# Antibody recognition of UPF0235 protein AMS20_00905

The target is UPF0235 protein AMS20_00905 from Gemmatimonadales.

Target sequence: MQFHVQPRASRTEVVGWHGDAIKVRLAAPPVDGTANAALLTFLADTLDVPRTSVHLVSGSTSRRKRIAITGRSVEEAYRALGLA

Starting antibody Fv, numbered sequentially along each chain: VH: EVQLQQSGPELVQPGASVKISCKTSGYDITDFAIHWVKQSHGKSLEWIGGIDGYIGIASYKQSFKDKATLTVDKSSSTAYMELNSLTSEDSAVYYCATRKLRYWGQGTLVTVSA VL: DILLTQSPAILSVSPGERVSFSCRASQSVRSAMHWFQQRINGSPRLLIEYTKNLASGIPSRFSGSGSGTDFTLTINSVESEDIADYYCQQYDSGRATFGSGTKLEIK

The two are predicted to dock like this:
Amino acid sequence: MQFHVQPRASRTEVVGWHGDAIKVRLAAPPVDGTANAALLTFLADTLDVPRTSVHLVSGSTSRRKRIAITGRSVEEAYRALGLA
Amino acid sequence: EVQLQQSGPELVQPGASVKISCKTSGYDITDFAIHWVKQSHGKSLEWIGGIDGYIGIASYKQSFKDKATLTVDKSSSTAYMELNSLTSEDSAVYYCATRKLRYWGQGTLVTVSA
Amino acid sequence: DILLTQSPAILSVSPGERVSFSCRASQSVRSAMHWFQQRINGSPRLLIEYTKNLASGIPSRFSGSGSGTDFTLTINSVESEDIADYYCQQYDSGRATFGSGTKLEIK
């Protein structure tokens, strides 16, 4: 799944779509791996899957990130994120 | 089986602090957030905040930002909530819950004596 | 923050009656409305998630419907064990919100 991430937000929230990517405001410092870890943890919790079921495929230093998720269908994931 | 075991009831004086524990079992505490919910006697449920178990980032309802502090100890699989500067309005049952509120602790009664 | 308004505050029905609980959200939540039961002296218990999906172990007499801002929990034939408070709940971006609750009384 593709995400567009805005760091340094006052709170973490899914805010809709940015093109074909899911737009997420992230309440984390925009520093190194901390923002990526916060995003993956937020997604694992939101999707109700173990943390190991969620990993960053690409975009470690980019706002646009590709994340692999196992244990949920795309429909289940969109519903949990408030997009379906 | 997911289980959340909360610490026992507390009787405390106004102005004091209390720290409530929530010990998790049946899942890895680092996988999911722990949420805390307040329920005053005969009243509705009120979400206090949540903390992720992996990196320890907490979020709070605005009205609880200066009242509650959430922490997680991964090594003991235990989440904590500290309530400071207690008043009679803080007397309530406090619940912990996890996995998007699917699993709940038994509640911890906090009574702030006059 | 989203506001969840439940009405009425109290429902009083006879055993075997069909009862419906109302929840209105201040903005659209699509299908992301969840329902909880709390019996006296008990912890809250998940009944329904995502508007209509029964949680594990919940009797089929419970059902849910709605979309957008208006949601309904229904008990087709009320039983005495259903005496409880009922809450709608929204979970969004790691944050939870509860409705004010509706108390079910059985006469």
């Amino acid at each position: 799944m593709q995400f567009h991430v805005q760091p340094r937000a006052s709170r973490t929230e899914v805010v809709g779509w940015h093109g074909d990517a899911i737009k997420v405001r992230l309440a984390a410092p925009p520093v190194d791996g901390t923002a990526n870890a916060a995003l993956l943890t937020f997604l694992a919790d939101t999707l109700d899957v173990p943390r190991t079921s969620v990993h960053l495929v690409s975009g470690s230093t980019s706002r646009r990130k590709r994340i692999a998720i196992t244990g949920r269908s795309v429909e289940e994931a969109y519903r949990a994120l408030g997009l379906a | 089986e997911v289980q959340l075991q909360q610490s026992g009831p507390e009787l405390v004086q106004p102005g004091a602090s209390v720290k409530i524990s929530c010990k998790t079992s049946g899942y890895d505490i680092t996988d999911f957030a722990i949420h805390w919910v307040k329920q005053s006697h005969g009243k509705s449920l009120e979400w206090i905040g949540g903390i992720d178990g992996y990196i320890g980032i907490a979020s709070y309802k605005q009205s609880f930002k200066d009242k509650a502090t959430l922490t997680v100890d991964k090594s003991s699989s235990t989440a904590y909530m500290e309530l400071n500067s207690l008043t009679s309005e803080d007397s309530a049952v406090y619940y912990c819950a996890t996995r998007k509120l699917r699993y709940w602790g038994q509640g911890t009664l906090v009574t702030v004596s006059a | 923050d989203i506001l969840l308004t439940q009405s009425p505050a109290i429902l009083s029905v006879s055993p075997g009656e069909r009862v419906s609980f109302s929840c209105r959200a201040s903005q659209s939540v699509r299908s992301a409305m969840h329902w909880f039961q709390q019996r006296i002296n008990g912890s809250p218990r998940l009944l329904i998630e995502y508007t209509k999906n029964l949680a594990s172990g919940i009797p089929s007499r419970f059902s849910g419907s709605g979309s957008g801002t208006d949601f309904t929990l229904t008990i087709n034939s009320v039983e005495s064990e259903d005496i409880a408070d009922y809450y709608c709940q929204q979970y969004d971006s790691g944050r939870a919100t509860f409705g004010s609750g509706t108390k079910l009384e059985i006469k």

All structures and binding outcomes described here are computed predictions, not measurements.

## Light-chain CDR-L3 and CDR-L1

The first candidate carries light-chain Ser93Tyr, and its predicted grip on the target loosens. In CDR-L3, serine lies against target Glu13 and Phe42 and hydrogen-bonds to the backbone of target Val14. Tyrosine keeps these contacts and also presses on Val14, but elsewhere the backbone of heavy-chain Ala33 loses its hydrogen bond to target Asp45. Accommodating the ring may shift the wider interface.

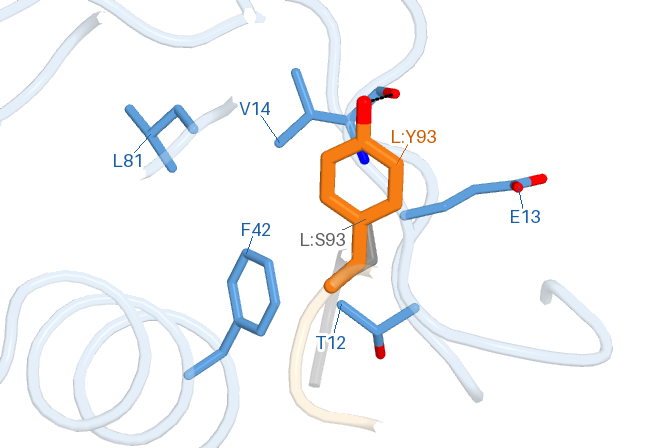
Light-chain Ser93Tyr, with the old side chain in gray, the new one in orange, and target residues including Glu13, Val14 and Phe42 in blue. Throughout, dashed lines are the polar contacts of just the one model drawn; the text follows the consensus of the predictions, so the two can differ.

The computed effect of light-chain Ser31Gly on binding is detrimental. This CDR-L1 position only grazes the target's C-terminal end with either residue, but neighboring light-chain Arg30 gives up its packing against target Leu83 and Ala84. Glycine's flexibility may unsettle the loop.

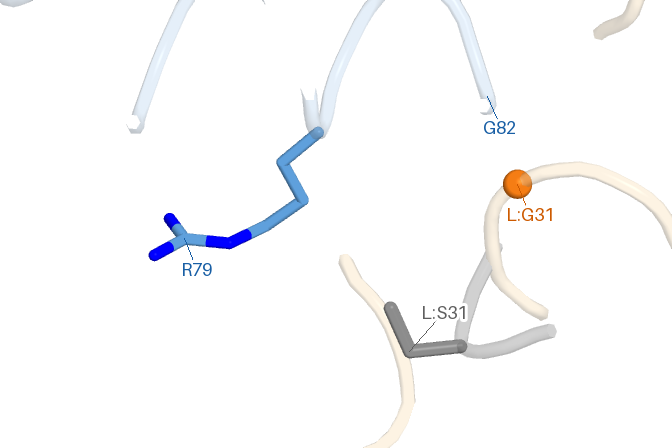
Light-chain Ser31Gly near target Arg79 and Gly82, with the old binder superimposed on the new pose.

A candidate with light-chain Ser31Ile + Ser93Asn is predicted to bind more strongly than the starting antibody. Isoleucine rests against target Arg79, which serine hardly reaches, while asparagine preserves serine's contacts at light-chain position 93. The added packing is a plausible cause, since arginine offers a long hydrocarbon stem, but the changes are not tested separately. Both enter the working design.

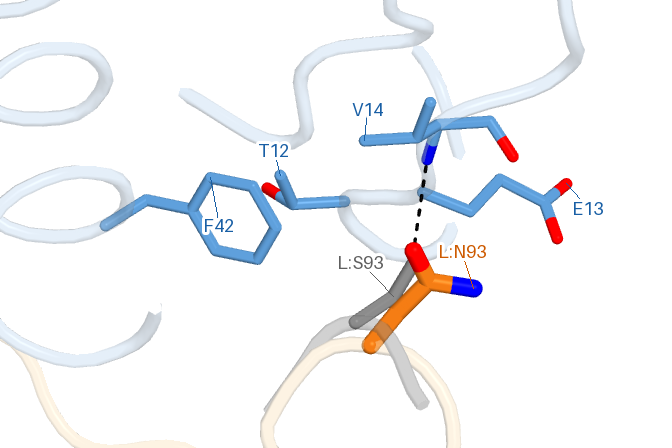
Light-chain Ser93Asn beside target Glu13, Val14 and Phe42.

## Charged and aromatic contacts in both chains

According to the model, heavy-chain Asp52Glu + Tyr54Arg likely diminishes binding sharply. Both original CDR-H2 residues touch target Thr41, and the tyrosine also lies against target Arg51. The candidate cannot be placed reliably on the target. An arginine beside Arg51 could be repelled, although the longer acid may also fit poorly.

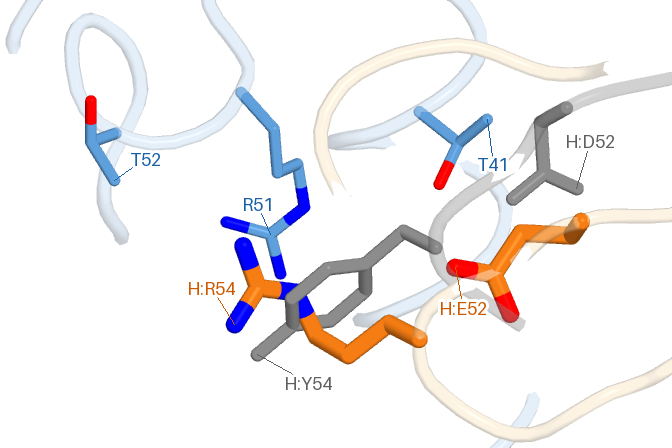
Heavy-chain Asp52Glu + Tyr54Arg with target Thr41, Arg51 and Thr52.

Incorporating heavy-chain Arg99Ser + light-chain Ile31Lys is expected to reduce affinity greatly. Serine cannot supply the CDR-H3 arginine's salt bridge to target Asp48, and lysine brings positive charge to where isoleucine meets target Arg79. Either could be costly, and no dependable complex emerges to distinguish them.

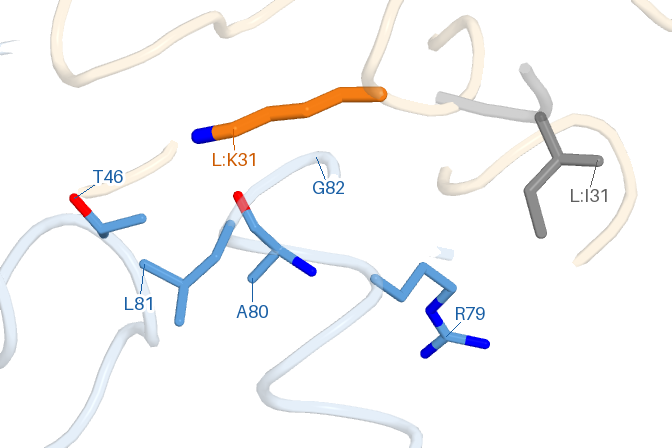
Light-chain Ile31Lys near target Arg79 and Ala80, with the candidate overlaid on the earlier design's pose.

What light-chain Arg95Tyr produces is much weaker predicted binding. The CDR-L3 arginine lies against target Arg11 despite their like charges, and tyrosine keeps that contact without the repulsion. The local contacts therefore do not explain the loss. Farther away, heavy-chain Asp31 loses a hydrogen bond to the backbone of target Arg51, suggesting a broader shift.

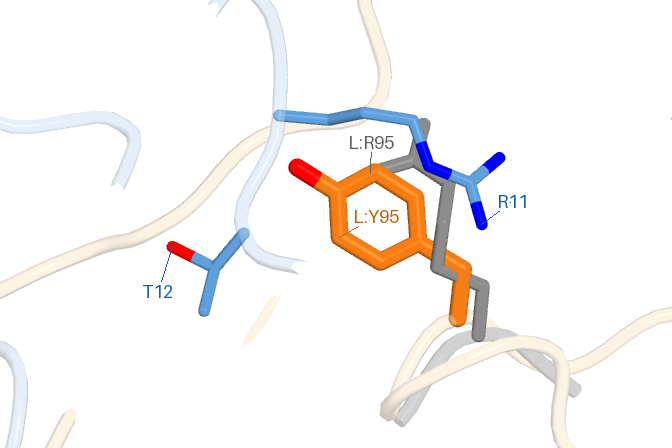
Light-chain Arg95Tyr beside target Arg11 and Thr12.

When the binder is altered by heavy-chain Phe32Leu + light-chain Arg30Gly, its modelled grip loosens severely. The CDR-H1 phenylalanine spans target Asp48, Val49 and Pro50, while the arginine covers target Leu83 and Ala84. Both replacements offer less packing surface, which may explain the result, but their own contacts are uncertain.

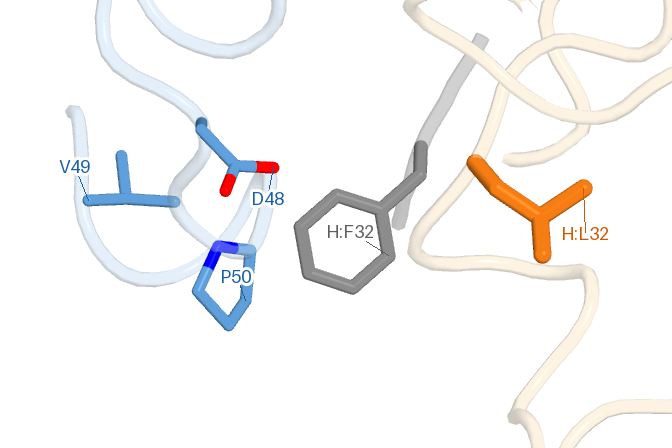
Heavy-chain Phe32Leu with target Asp48, Val49 and Pro50.

## The target surface around Thr52 and Arg11

The predicted effect of heavy-chain Asp31Glu on binding is favorable. In CDR-H1, aspartate touches target Pro50 and hydrogen-bonds to the backbone of target Arg51. Glutamate retains these interactions and reaches target Thr52, packing against it and hydrogen-bonding to its backbone and side chain. The extra methylene apparently brings the carboxylate within range of donors at the start of a helix. Heavy-chain His35 also gains a hydrogen bond to target Asp45, and the change joins the working design.

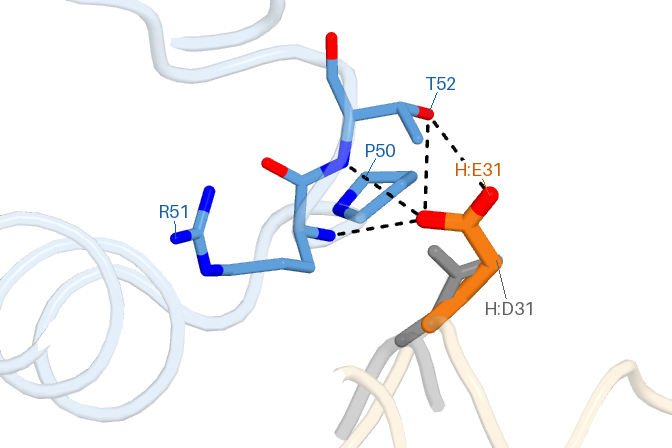
Heavy-chain Asp31Glu beside target Pro50, Arg51 and Thr52.

With heavy-chain Ile55Thr + light-chain Arg95Glu, the candidate is computed to bind far more weakly than the working design. The isoleucine only brushes target Ala37, whereas the arginine contacts target Arg11 and now hydrogen-bonds to the backbone of target Thr12. Glutamate looks complementary to Arg11, yet no trustworthy arrangement results. Together with the tyrosine result, this suggests that arginine's reach and hydrogen bonding outweigh charge matching, though the heavy-chain change may contribute.

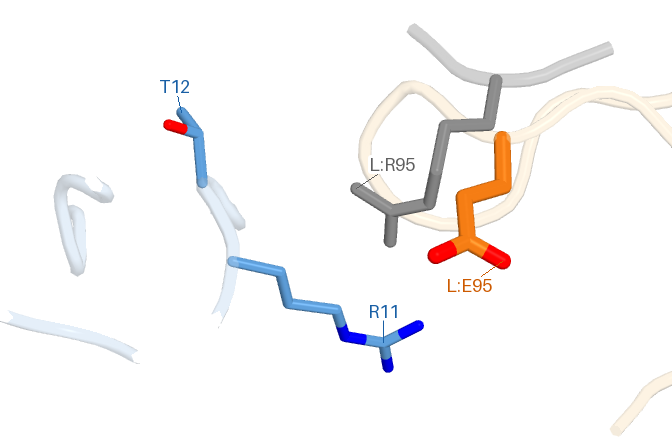
Light-chain Arg95Glu with target Arg11 and Thr12.

## The light chain at target Arg79

In the model, light-chain Ile31Leu likely diminishes binding by a wide margin. Isoleucine sits against target Arg79, but leucine merely skims the stretch from there to Gly82. Because the two are isomers, the position of the branch appears to matter more than hydrophobicity alone.

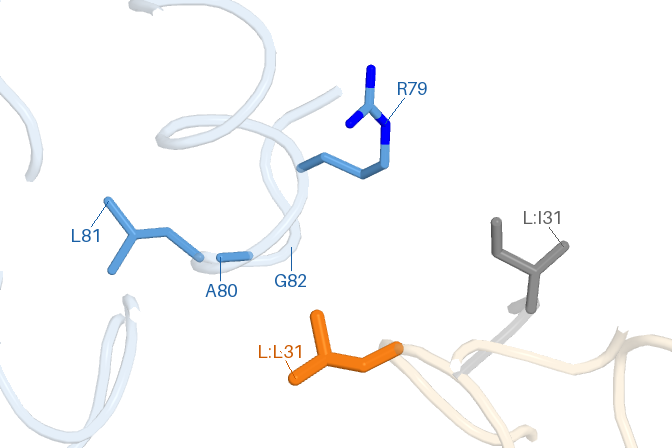
Light-chain Ile31Leu near target Arg79 through Gly82, with the old binder superimposed on the new pose.

Incorporating light-chain Asn53Thr is expected to leave affinity about the same. This CDR-L2 asparagine has only a glancing contact with target Arg79, and threonine has no persistent partner, so little seems to be at stake. The working design keeps asparagine.

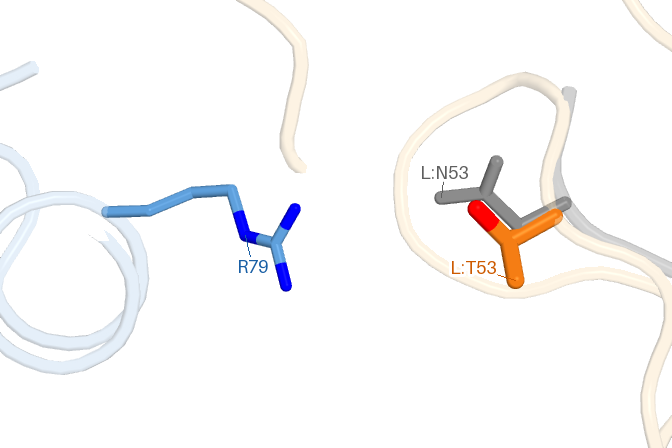
Light-chain Asn53Thr near target Arg79.

## The heavy-chain loops and CDR-L3

Heavy-chain Ile57Phe + light-chain Asn93Ser produces tighter predicted binding. The CDR-H2 isoleucine touches Ala37, Ala38 and Thr41 on a target helix. Phenylalanine keeps Ala38 and extends to the target loop at Ala27, Ala28 and Pro29, whose small nonpolar side chains suit a broad ring. The restored serine keeps the contacts with target Glu13 and Val14 but not Phe42. The ring may supply the gain, though no candidate isolates it, and both changes are carried forward.

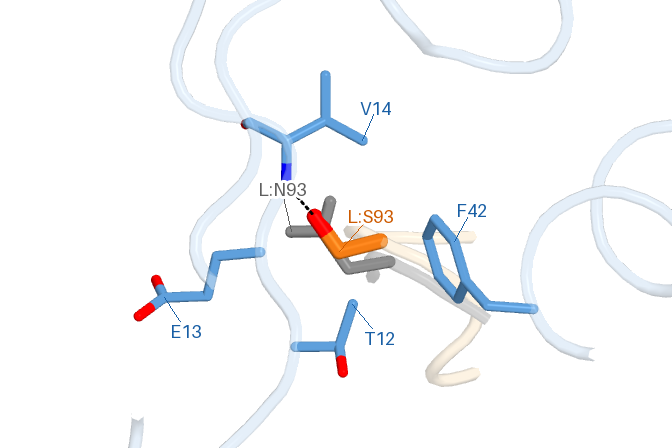
Light-chain Asn93Ser beside target Glu13, Val14 and Phe42.

The binder is next altered by heavy-chain Lys100Tyr + light-chain Ser93Leu, and its predicted hold slackens greatly. The CDR-H3 lysine lies along target Thr46 and Asp48 and hydrogen-bonds to the Thr46 backbone, while serine bonds to the backbone of target Val14. Bulkier, less polar residues could disturb either site, but the new geometry is unresolved.

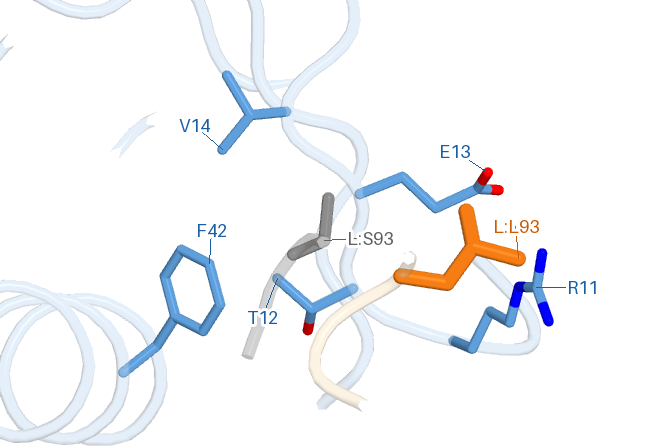
Light-chain Ser93Leu near target Glu13, Val14 and Phe42, with the candidate overlaid on the earlier design's pose.

The computed effect of heavy-chain Phe32Leu + light-chain Ser93Thr is strongly detrimental. Leucine removes the ring lying on target Val49 and Pro50, threonine adds a methyl group near target Glu13, and the model settles on no convincing complex. Both candidates containing heavy-chain Leu32 fare badly, which implicates the lost ring without proving it responsible.

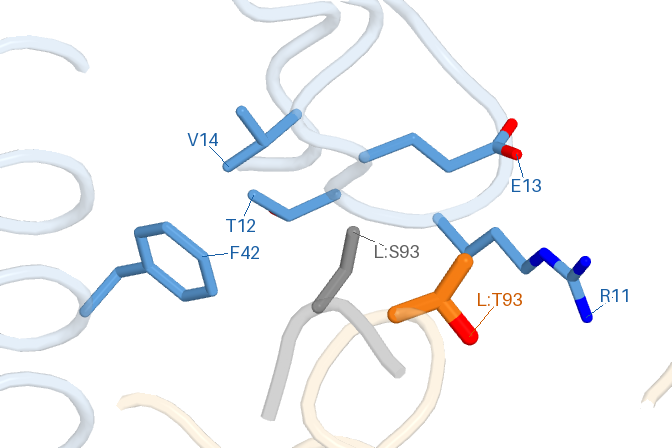
Light-chain Ser93Thr near target Glu13, Val14 and Phe42, with the candidate overlaid on the earlier design's pose.

A candidate bearing heavy-chain Ala33Ile + light-chain Gly94Asn is predicted to bind much more weakly than the working design. Isoleucine contacts target Asp45 as alanine does. Asparagine hydrogen-bonds to Asp45 and leans on target Phe42, which glycine scarcely meets. However, hydrogen bonds from heavy-chain Glu31 to the target Thr52 side chain and from heavy-chain His35 to target Asp45 disappear. The added bulk may gain local contacts by displacing more valuable ones.

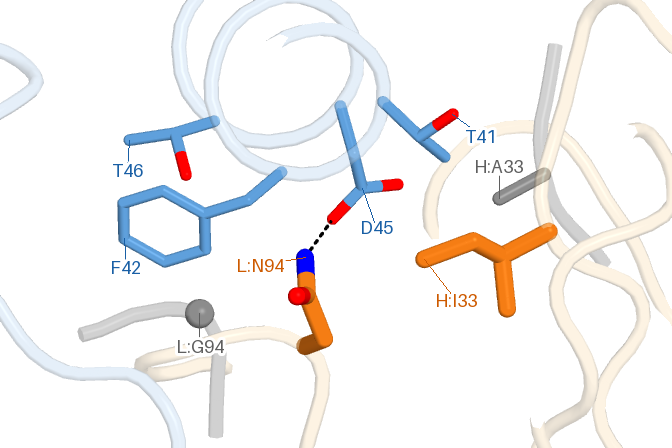
Heavy-chain Ala33Ile + light-chain Gly94Asn with target Thr41, Phe42, Asp45 and Thr46.

By the model's account, heavy-chain Tyr54Phe + light-chain Ser93Glu likely diminishes binding substantially. The ring against target Arg51 loses its hydroxyl, and an acid replaces the serine beside target Glu13. Repulsion between the glutamates is plausible, but with paired changes and no reliable structure, the cause remains open.

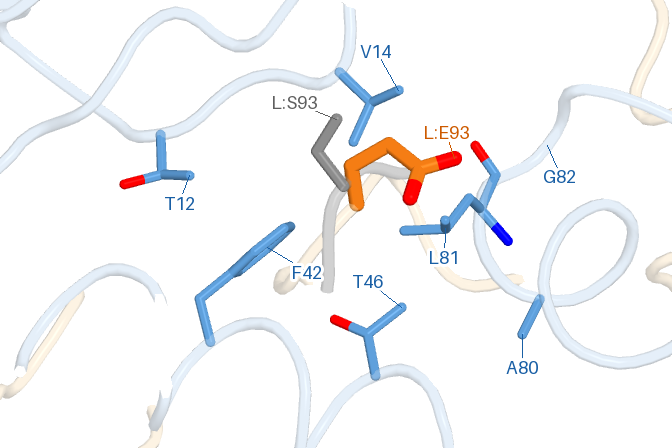
Light-chain Ser93Glu near target Val14, Phe42 and Leu81, with the candidate overlaid on the earlier design's pose.

## The interface as a whole

The best design carries heavy-chain Asp31Glu + Ile57Phe and light-chain Ser31Ile, with light-chain position 93 back at serine. It is predicted to bind far better than the starting antibody, through a confidently modelled interface.

Final sequence: VH: EVQLQQSGPELVQPGASVKISCKTSGYDITEFAIHWVKQSHGKSLEWIGGIDGYIGFASYKQSFKDKATLTVDKSSSTAYMELNSLTSEDSAVYYCATRKLRYWGQGTLVTVSA VL: DILLTQSPAILSVSPGERVSFSCRASQSVRIAMHWFQQRINGSPRLLIEYTKNLASGIPSRFSGSGSGTDFTLTINSVESEDIADYYCQQYDSGRATFGSGTKLEIK

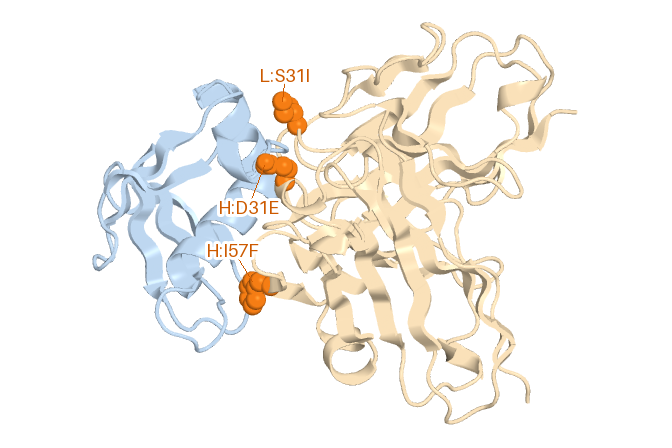
The final complex, with the target in pale blue, the binder in pale orange, and side chains that differ from the start as orange spheres.

In the heavy chain, the predictions favor an acid at position 31 long enough to reach target Thr52, and probably aromatic rings at 32 and 57, against target Pro50 and Pro29 respectively. The favored design also retains heavy-chain His35 bonded to target Asp45, Tyr54 against target Arg51, and the basic Arg99, Lys100 and Arg102 around target Asp48.

In the light chain, they favor isoleucine at 31 against target Arg79, a small polar residue at 93 by the backbone of target Val14, and arginine at 95 despite nearby target Arg11. They argue directly against light-chain Gly31, Leu31, Tyr93 and Tyr95. With less certainty, because the changes come in pairs, they discourage acids at light-chain 93 and 95 and added bulk at heavy-chain 33 and light-chain 94.